The starting design was a nanobody (VHH) of 125 residues, modelled against a YopX domain-containing protein from Paenibacillaceae. All three of its CDR loops met the target, around a short helix and the neighbouring strands and loops.

Target sequence: MKREIKFRAWDSETKEMSYDFLSKNWLKVSIESPYVEIMQYTGVHDDTDEQAELYDGDIAEVEYEGQKHICKVQYCGSGYMFVADSLPDGYLWFSEFIEFDRKYCWAEGTKKLGNIYEHPHLLEVESK

Starting nanobody: QVQLQESGGGLVQAGGSLRLSCAASGRTSSIVITGWFRQAPGKEREFVAAIGSRAGRTKYVDSVKGRFTISRDNSKNTVYLEMNSLKPEDTAVYYCGAIDPSTYGITEPSEVNYWGQGTQVTVSS

Here is the predicted structure of the unmutated complex.
Amino acid sequence: MKREIKFRAWDSETKEMSYDFLSKNWLKVSIESPYVEIMQYTGVHDDTDEQAELYDGDIAEVEYEGQKHICKVQYCGSGYMFVADSLPDGYLWFSEFIEFDRKYCWAEGTKKLGNIYEHPHLLEVESK
Amino acid sequence: QVQLQESGGGLVQAGGSLRLSCAASGRTSSIVITGWFRQAPGKEREFVAAIGSRAGRTKYVDSVKGRFTISRDNSKNTVYLEMNSLKPEDTAVYYCGAIDPSTYGITEPSEVNYWGQGTQVTVSS
Repeated sequence: MKREIKFRAWDSETKEMSYDFLSKNWLKVSIESPYVEIMQYTGVHDDTDEQAELYDGDIAEVEYEGQKHICKVQYCGSGYMFVADSLPDGYLWFSEFIEFDRKYCWAEGTKKLGNIYEHPHLLEVESK
Repeated sequence: QVQLQESGGGLVQAGGSLRLSCAASGRTSSIVITGWFRQAPGKEREFVAAIGSRAGRTKYVDSVKGRFTISRDNSKNTVYLEMNSLKPEDTAVYYCGAIDPSTYGITEPSEVNYWGQGTQVTVSS
């Protein structure tokens, strides 16, 4: 399977996520803007029938030791992690969840809920 | 740098059991998944089993499911392969392999970042 390389861009001024900003020839402006955040596709889908694509900065529900954790997908410079305070030392390696067949690559036991820019409240856990 | 050292190989009768160990040393915090591979004479090295260093998720090739169990002891930086109900077809050199965070899969030998030197397992009929 050929690896798919693609990006999305969040514009904090317009409050919009763009999955096609490269096709509009806006790459240089986006990279230079202090208001634009660029996120790469991880190459991996979630474990749902919708097969949602997981990007850097996504928020996903991750099953670990029989419990569900709300995690941020985060790149650490050497690889991706699921990050949440409820996890041991705050993270689990992305690679431990990866399954694939001839057509698809997915993170087992995961469900995409949103991302940190469009859905910041998903990471705010109020248990009272 | 990560070094992997296998032990526990040997000669066993069909139906018997062996326990392989893979001790890791060096920068062991960079190990994400540790697994076992095997190579029979004239064959390519094939995936057997793997276990994750933090989540502890396990994977097995179909031919060993129910007979082999992979486990870990993080306090000793050691991964074990308990092999039960051994068959002559299980005869091979068994290699320990590990990947770091930059790699998504461990089931292909070309994806493995660190290898041990191997330990021989021989199952006689």

Residues are numbered sequentially along each chain, without an antibody numbering scheme. All structures were predicted, and every binding outcome was computed from their interfaces rather than measured.

The target helix ran from Phe94 to Phe97. The nanobody's CDR2 backbone, from Ser53 to Gly56, hydrogen-bonded to Glu96 on that helix, while its Arg54 formed a salt bridge with target Asp89 and its Arg57 paired with target Glu99 and Glu108. In CDR1, Val32 rested on target Trp93. In CDR3, Tyr104 lay against the hydrophobic target residues Val44, Phe94 and Ile98. This design was the first lead, and every change below was made in the nanobody.

The first mutant, Gly52Ile/Ala55Gly, underperformed badly in silico. No reliable binding pose emerged. In the lead, Gly52 had just grazed target Glu96, and Ala55 had packed against target Tyr64, Glu96 and Phe97. A branched isoleucine may have crowded the loop, while glycine removed a packing methyl group, but the two effects could not be separated.

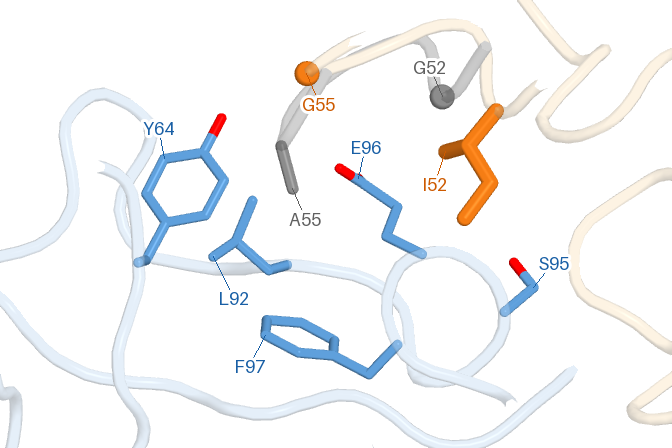
Gly52Ile and Ala55Gly near target Tyr64, Glu96 and Phe97, with old side chains in gray, new ones in orange and target residues in blue. Here and below, any dashes link polar atoms that lie close in one sampled model; only those that persist from model to model count as bonds in the text.

Ser53Asn/Arg54Lys/Arg57Trp came out far behind in the prediction. All three CDR2 positions had hydrogen-bonded to target Glu96, and the mutant could not be placed with confidence. Lysine kept a positive charge at 54, but tryptophan at 57 could form no salt bridges with target Glu99 and Glu108, which was one plausible cost.

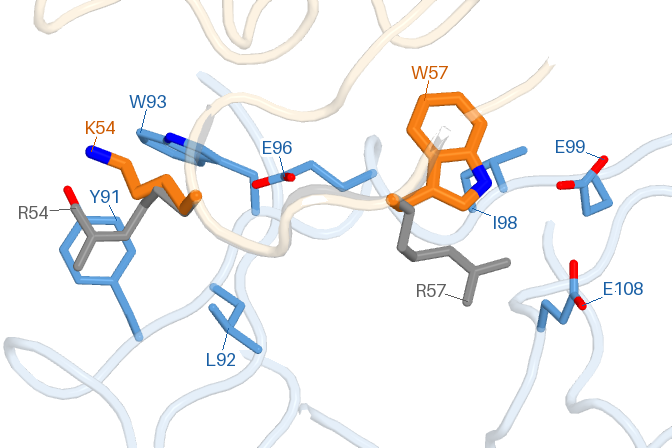
Arg54Lys and Arg57Trp laid onto the earlier design's pose, near target Trp93, Glu96, Glu99 and Glu108.

Ala55Val/Gly105Tyr was predicted to improve binding and became the current lead. In CDR2, Val55 kept the alanine's contacts and also reached target Leu92. In CDR3, Gly105 had scarcely met target Phe100, whereas the tyrosine packed against Met1, Ile98, Phe100 and Cys105 of the target. Both changes appeared to cover more hydrophobic surface, although their shares of the gain were unknown.

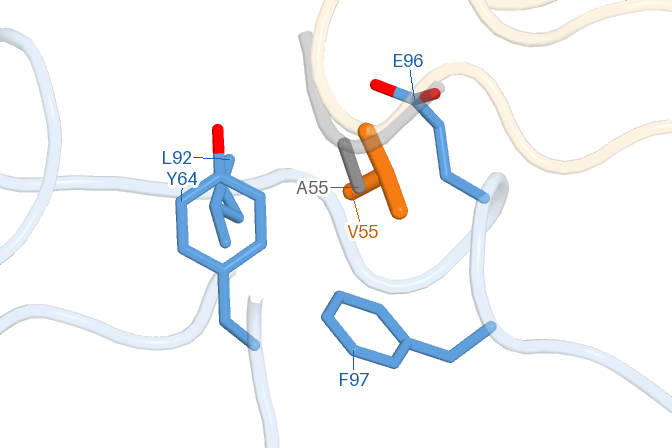
Ala55Val with target Tyr64, Leu92, Glu96 and Phe97.

Ser30Ile/Ser53Ala/Glu111Asp fell well behind the new lead in the prediction. Position 30 in CDR1 made no lasting contact before or after, Ala53 kept the backbone hydrogen bond to target Glu96, and Asp111 in CDR3 gained a salt bridge with target Arg102. Nanobody Ile33 shifted from target Glu96 toward Phe100. These contacts did not explain so large a drop.

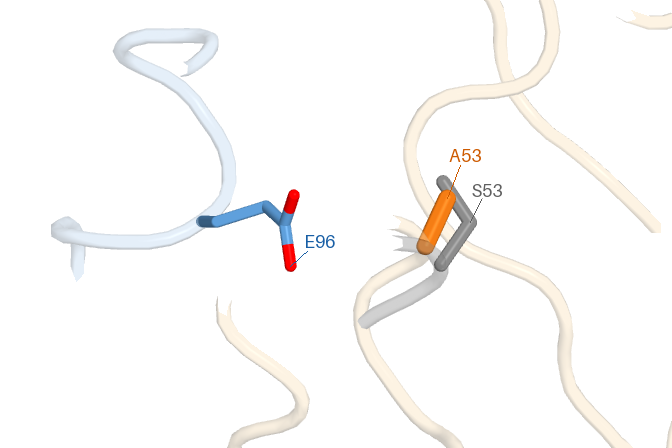
Ser53Ala beside target Glu96.

Ile33Lys/Glu111Asp underperformed the current lead in silico. Ile33 in CDR1 had packed on target Ser95 and Glu96. Lysine instead hydrogen-bonded to the target backbone at Ser95, Ile98 and Glu99 and lay against Phe100, and Asp111 again paired with target Arg102. Meanwhile, nanobody Ser53 lost its bond to Glu96, and Arg54 lost those to the target backbone at Pro88 and Tyr91. New polar contacts did not guarantee a net gain.

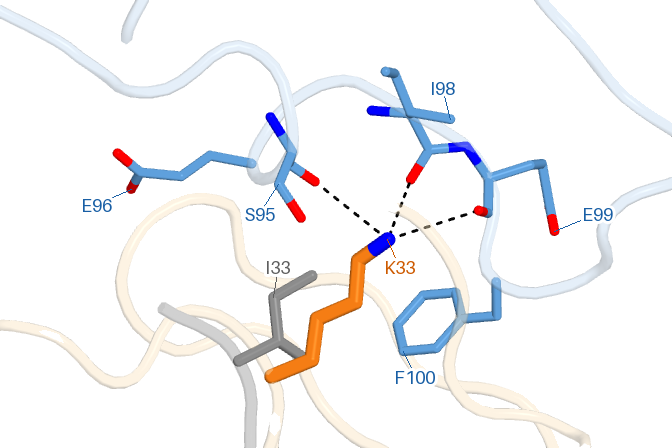
Ile33Lys with target Ser95, Ile98, Glu99 and Phe100.

Gly52Thr/Arg54Pro was predicted to impair binding severely. The model found no dependable pose. Proline has neither the charge that paired with target Asp89 nor a backbone NH to donate a hydrogen bond, and threonine put another branched side chain at 52. Either could have disrupted the hold of CDR2 on target Glu96.

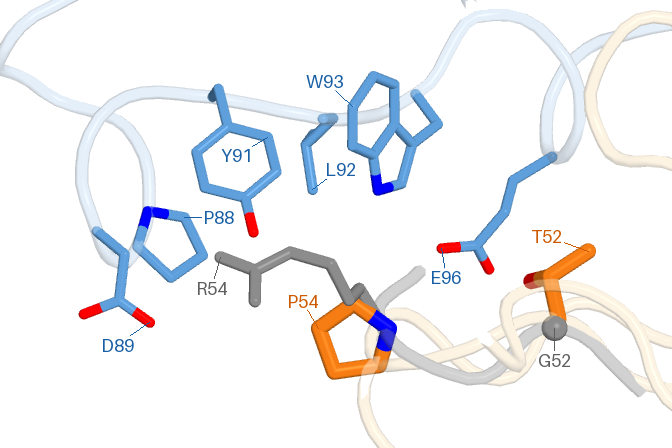
Gly52Thr and Arg54Pro laid onto the earlier design's pose, near target Asp89, Tyr91 and Glu96.

With Ser29His/Tyr105Gly, the design came out behind in the prediction. Neither serine nor histidine at 29 in CDR1 held a steady contact, while glycine at 105 gave up all the tyrosine's packing, including that on target Ile98 and Phe100. The missing ring was therefore the likelier cause.

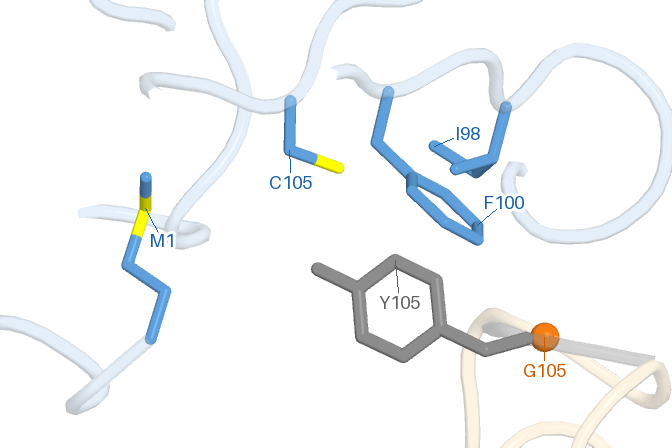
Tyr105Gly with target Met1, Ile98, Phe100 and Cys105.

Thr103Asn/Tyr105Gly underperformed by a wide margin in silico, and its pose was uncertain. The same ring was removed, this time along with a CDR3 threonine whose backbone had bonded to target Ser95. The steeper fall suggested that Thr103 helped shape the loop, though it was never changed alone.

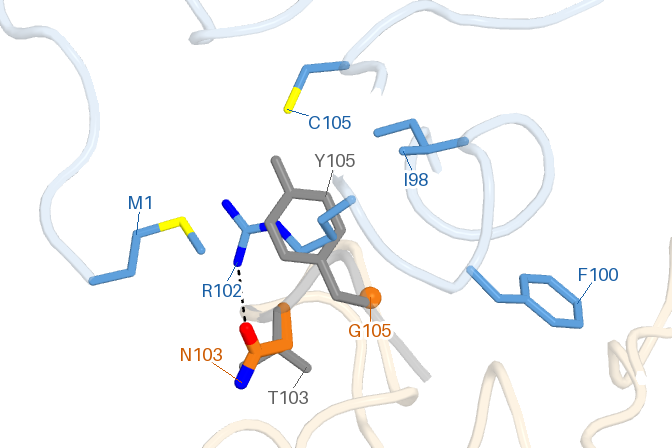
Thr103Asn and Tyr105Gly near target Ile98, Phe100 and Arg102.

For Gly52Asn/Glu111Asp, predicted binding was greatly impaired. No convincing complex formed. Earlier mutants carrying Asp111 had still docked, so suspicion fell on the asparagine, which probably needed more room than was available beside target Glu96.

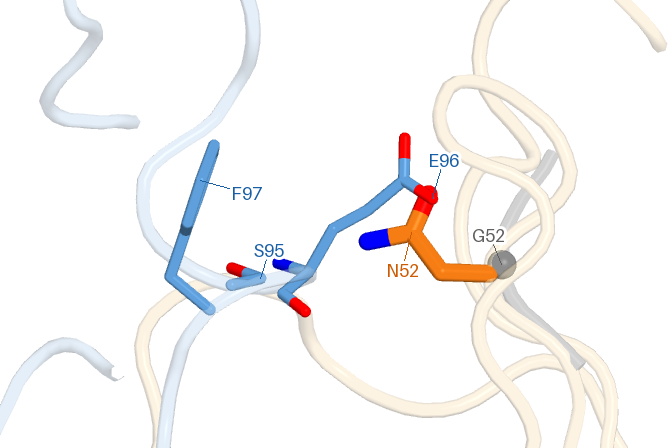
Gly52Asn laid onto the earlier design's pose, near target Ser95, Glu96 and Phe97.

Ile33Lys/Gly52Ala/Ser53Ala outperformed the current lead in silico and replaced it. Lys33 again bonded to the target backbone at Ser95, Ile98 and Glu99, a sensible role for an amine among carbonyl oxygens at the end of a helix. The small methyl group of Ala52 packed on target Glu96, and Ala53 kept its backbone bond to that residue. Lys33 and Ala53 had each appeared in a losing mutant, so their value apparently depended on the accompanying changes.

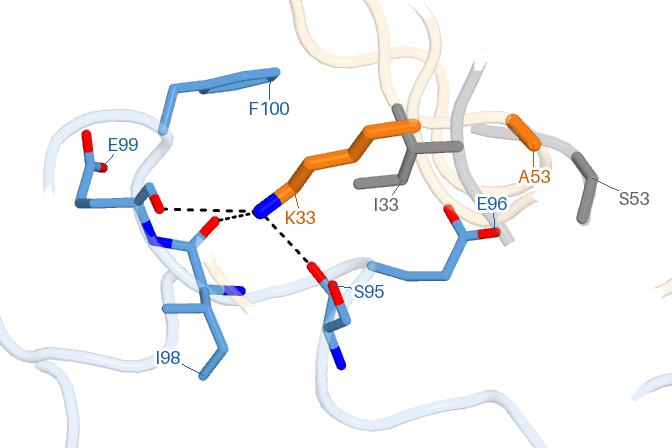
Ile33Lys and Ser53Ala with target Ser95, Glu96, Ile98, Glu99 and Phe100.

Ala52Pro/Thr58Ser came out far behind this lead in the prediction. Pro52 lost the packing on target Glu96, and the neighbouring Ala53 lost its hydrogen bond there. Ser58, also in CDR2, gave up only a marginal contact with target Phe100. Nanobody Arg54 gained a salt bridge with Glu96, but the pattern suggested that proline had distorted the loop.

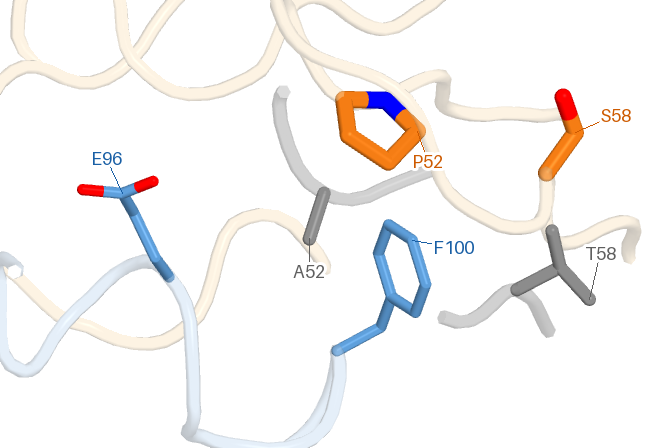
Ala52Pro and Thr58Ser with target Glu96 and Phe100.

A large impairment of binding was predicted for Arg54Lys/Ile106Val/Glu111Gln. Lys54 reproduced the arginine's contacts, including the salt bridge with target Asp89. In CDR3, however, Val106 lost the isoleucine's packing and backbone hydrogen bond with target Phe100. Neutral Gln111 lost the salt bridge that Glu111 made with target Arg102 in this lead. The damage thus seemed to lie in CDR3.

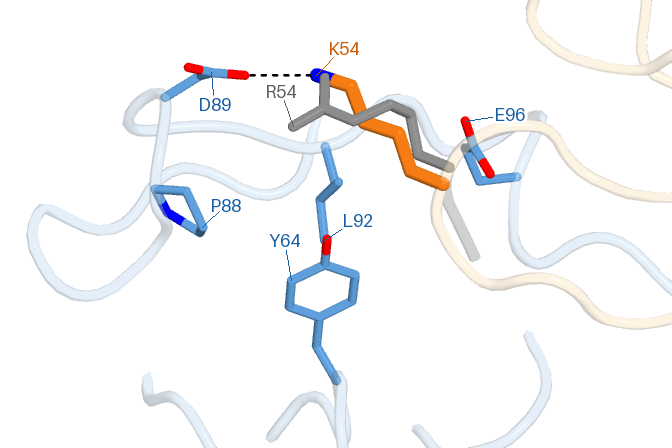
Arg54Lys with target Asp89, Leu92 and Glu96.

Ala53Ser/Tyr105Ser strongly underperformed in silico. It yielded no trustworthy pose. Serine at 53 had been present in earlier leads, while Tyr105 had by now been lying along target residues Ile98 to Arg102. A small polar side chain could hardly cover that stretch, making the loss of tyrosine the more likely explanation.

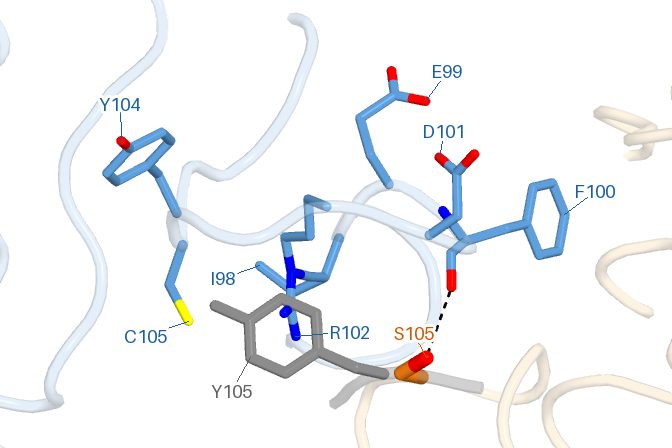
Tyr105Ser with target Ile98, Glu99, Phe100 and Arg102.

Ala52Asp/Arg57Ile/Pro101Arg was predicted to impair binding sharply. Again the nanobody could not be reliably positioned. Aspartate brought a negative charge next to target Glu96, isoleucine removed the charge that paired with target Glu108, and arginine replaced a CDR3 proline that had rested on target Ser78 and Trp93. Any of these could have contributed.

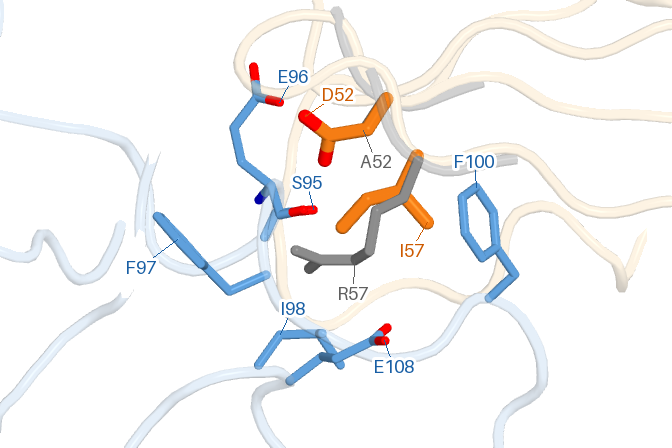
Ala52Asp and Arg57Ile laid onto the earlier design's pose, near target Glu96, Phe97 and Glu108.

Arg54Lys/Ile106Tyr came out ahead in the prediction and took over as the current lead. Lys54 again preserved the contacts with target Asp89, Leu92 and Glu96. Tyr106 kept the packing on target Phe100 and exchanged the backbone bond there for a hydrogen bond to Glu99, although nanobody Lys33 lost its contacts with both. Since Lys54 had also appeared in a losing mutant, the tyrosine, able both to pack and to hydrogen-bond, was the likelier source of the gain.

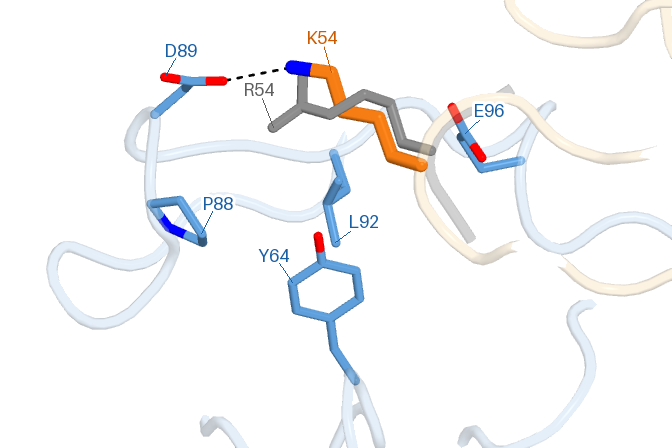
Arg54Lys beside target Tyr64, Asp89, Leu92 and Glu96.

That mutant was the best overall, with a confidently modelled interface, and it far outperformed the starting design in silico. It carried Ile33Lys/Gly52Ala/Ser53Ala/Arg54Lys/Ala55Val/Gly105Tyr/Ile106Tyr.

Final nanobody: QVQLQESGGGLVQAGGSLRLSCAASGRTSSIVKTGWFRQAPGKEREFVAAIAAKVGRTKYVDSVKGRFTISRDNSKNTVYLEMNSLKPEDTAVYYCGAIDPSTYYYTEPSEVNYWGQGTQVTVSS

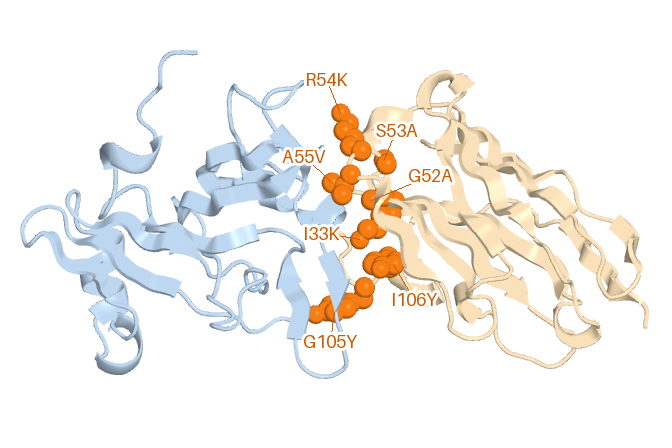
The whole final complex, with the target in pale blue, the nanobody in pale orange and side chains that differ from the start as orange spheres.

Taken together, the predictions favored a binder whose CDR2 backbone sat closely against target Glu96. That went with glycine or alanine at nanobody position 52, a positive side chain at 54 for target Asp89, valine at 55 against target Tyr64, Leu92 and Phe97, and arginine retained at 57 near target Glu99 and Glu108. In CDR1, Val32 covered target Trp93, and lysine at 33 could bond to the target backbone, though it came out ahead only alongside Ala52 and Ala53.

In CDR3, the predictions favored aromatic side chains: Tyr104 on the target patch around Val44, Phe94 and Ile98, and tyrosines at 105 and 106 on target Phe100. They disfavored mutants with anything larger than alanine at 52, proline within CDR2, an uncharged residue at 57, a smaller side chain at 105 or 106, or a replacement for Glu111. Because changes always came in groups, these preferences remained inferences about combinations.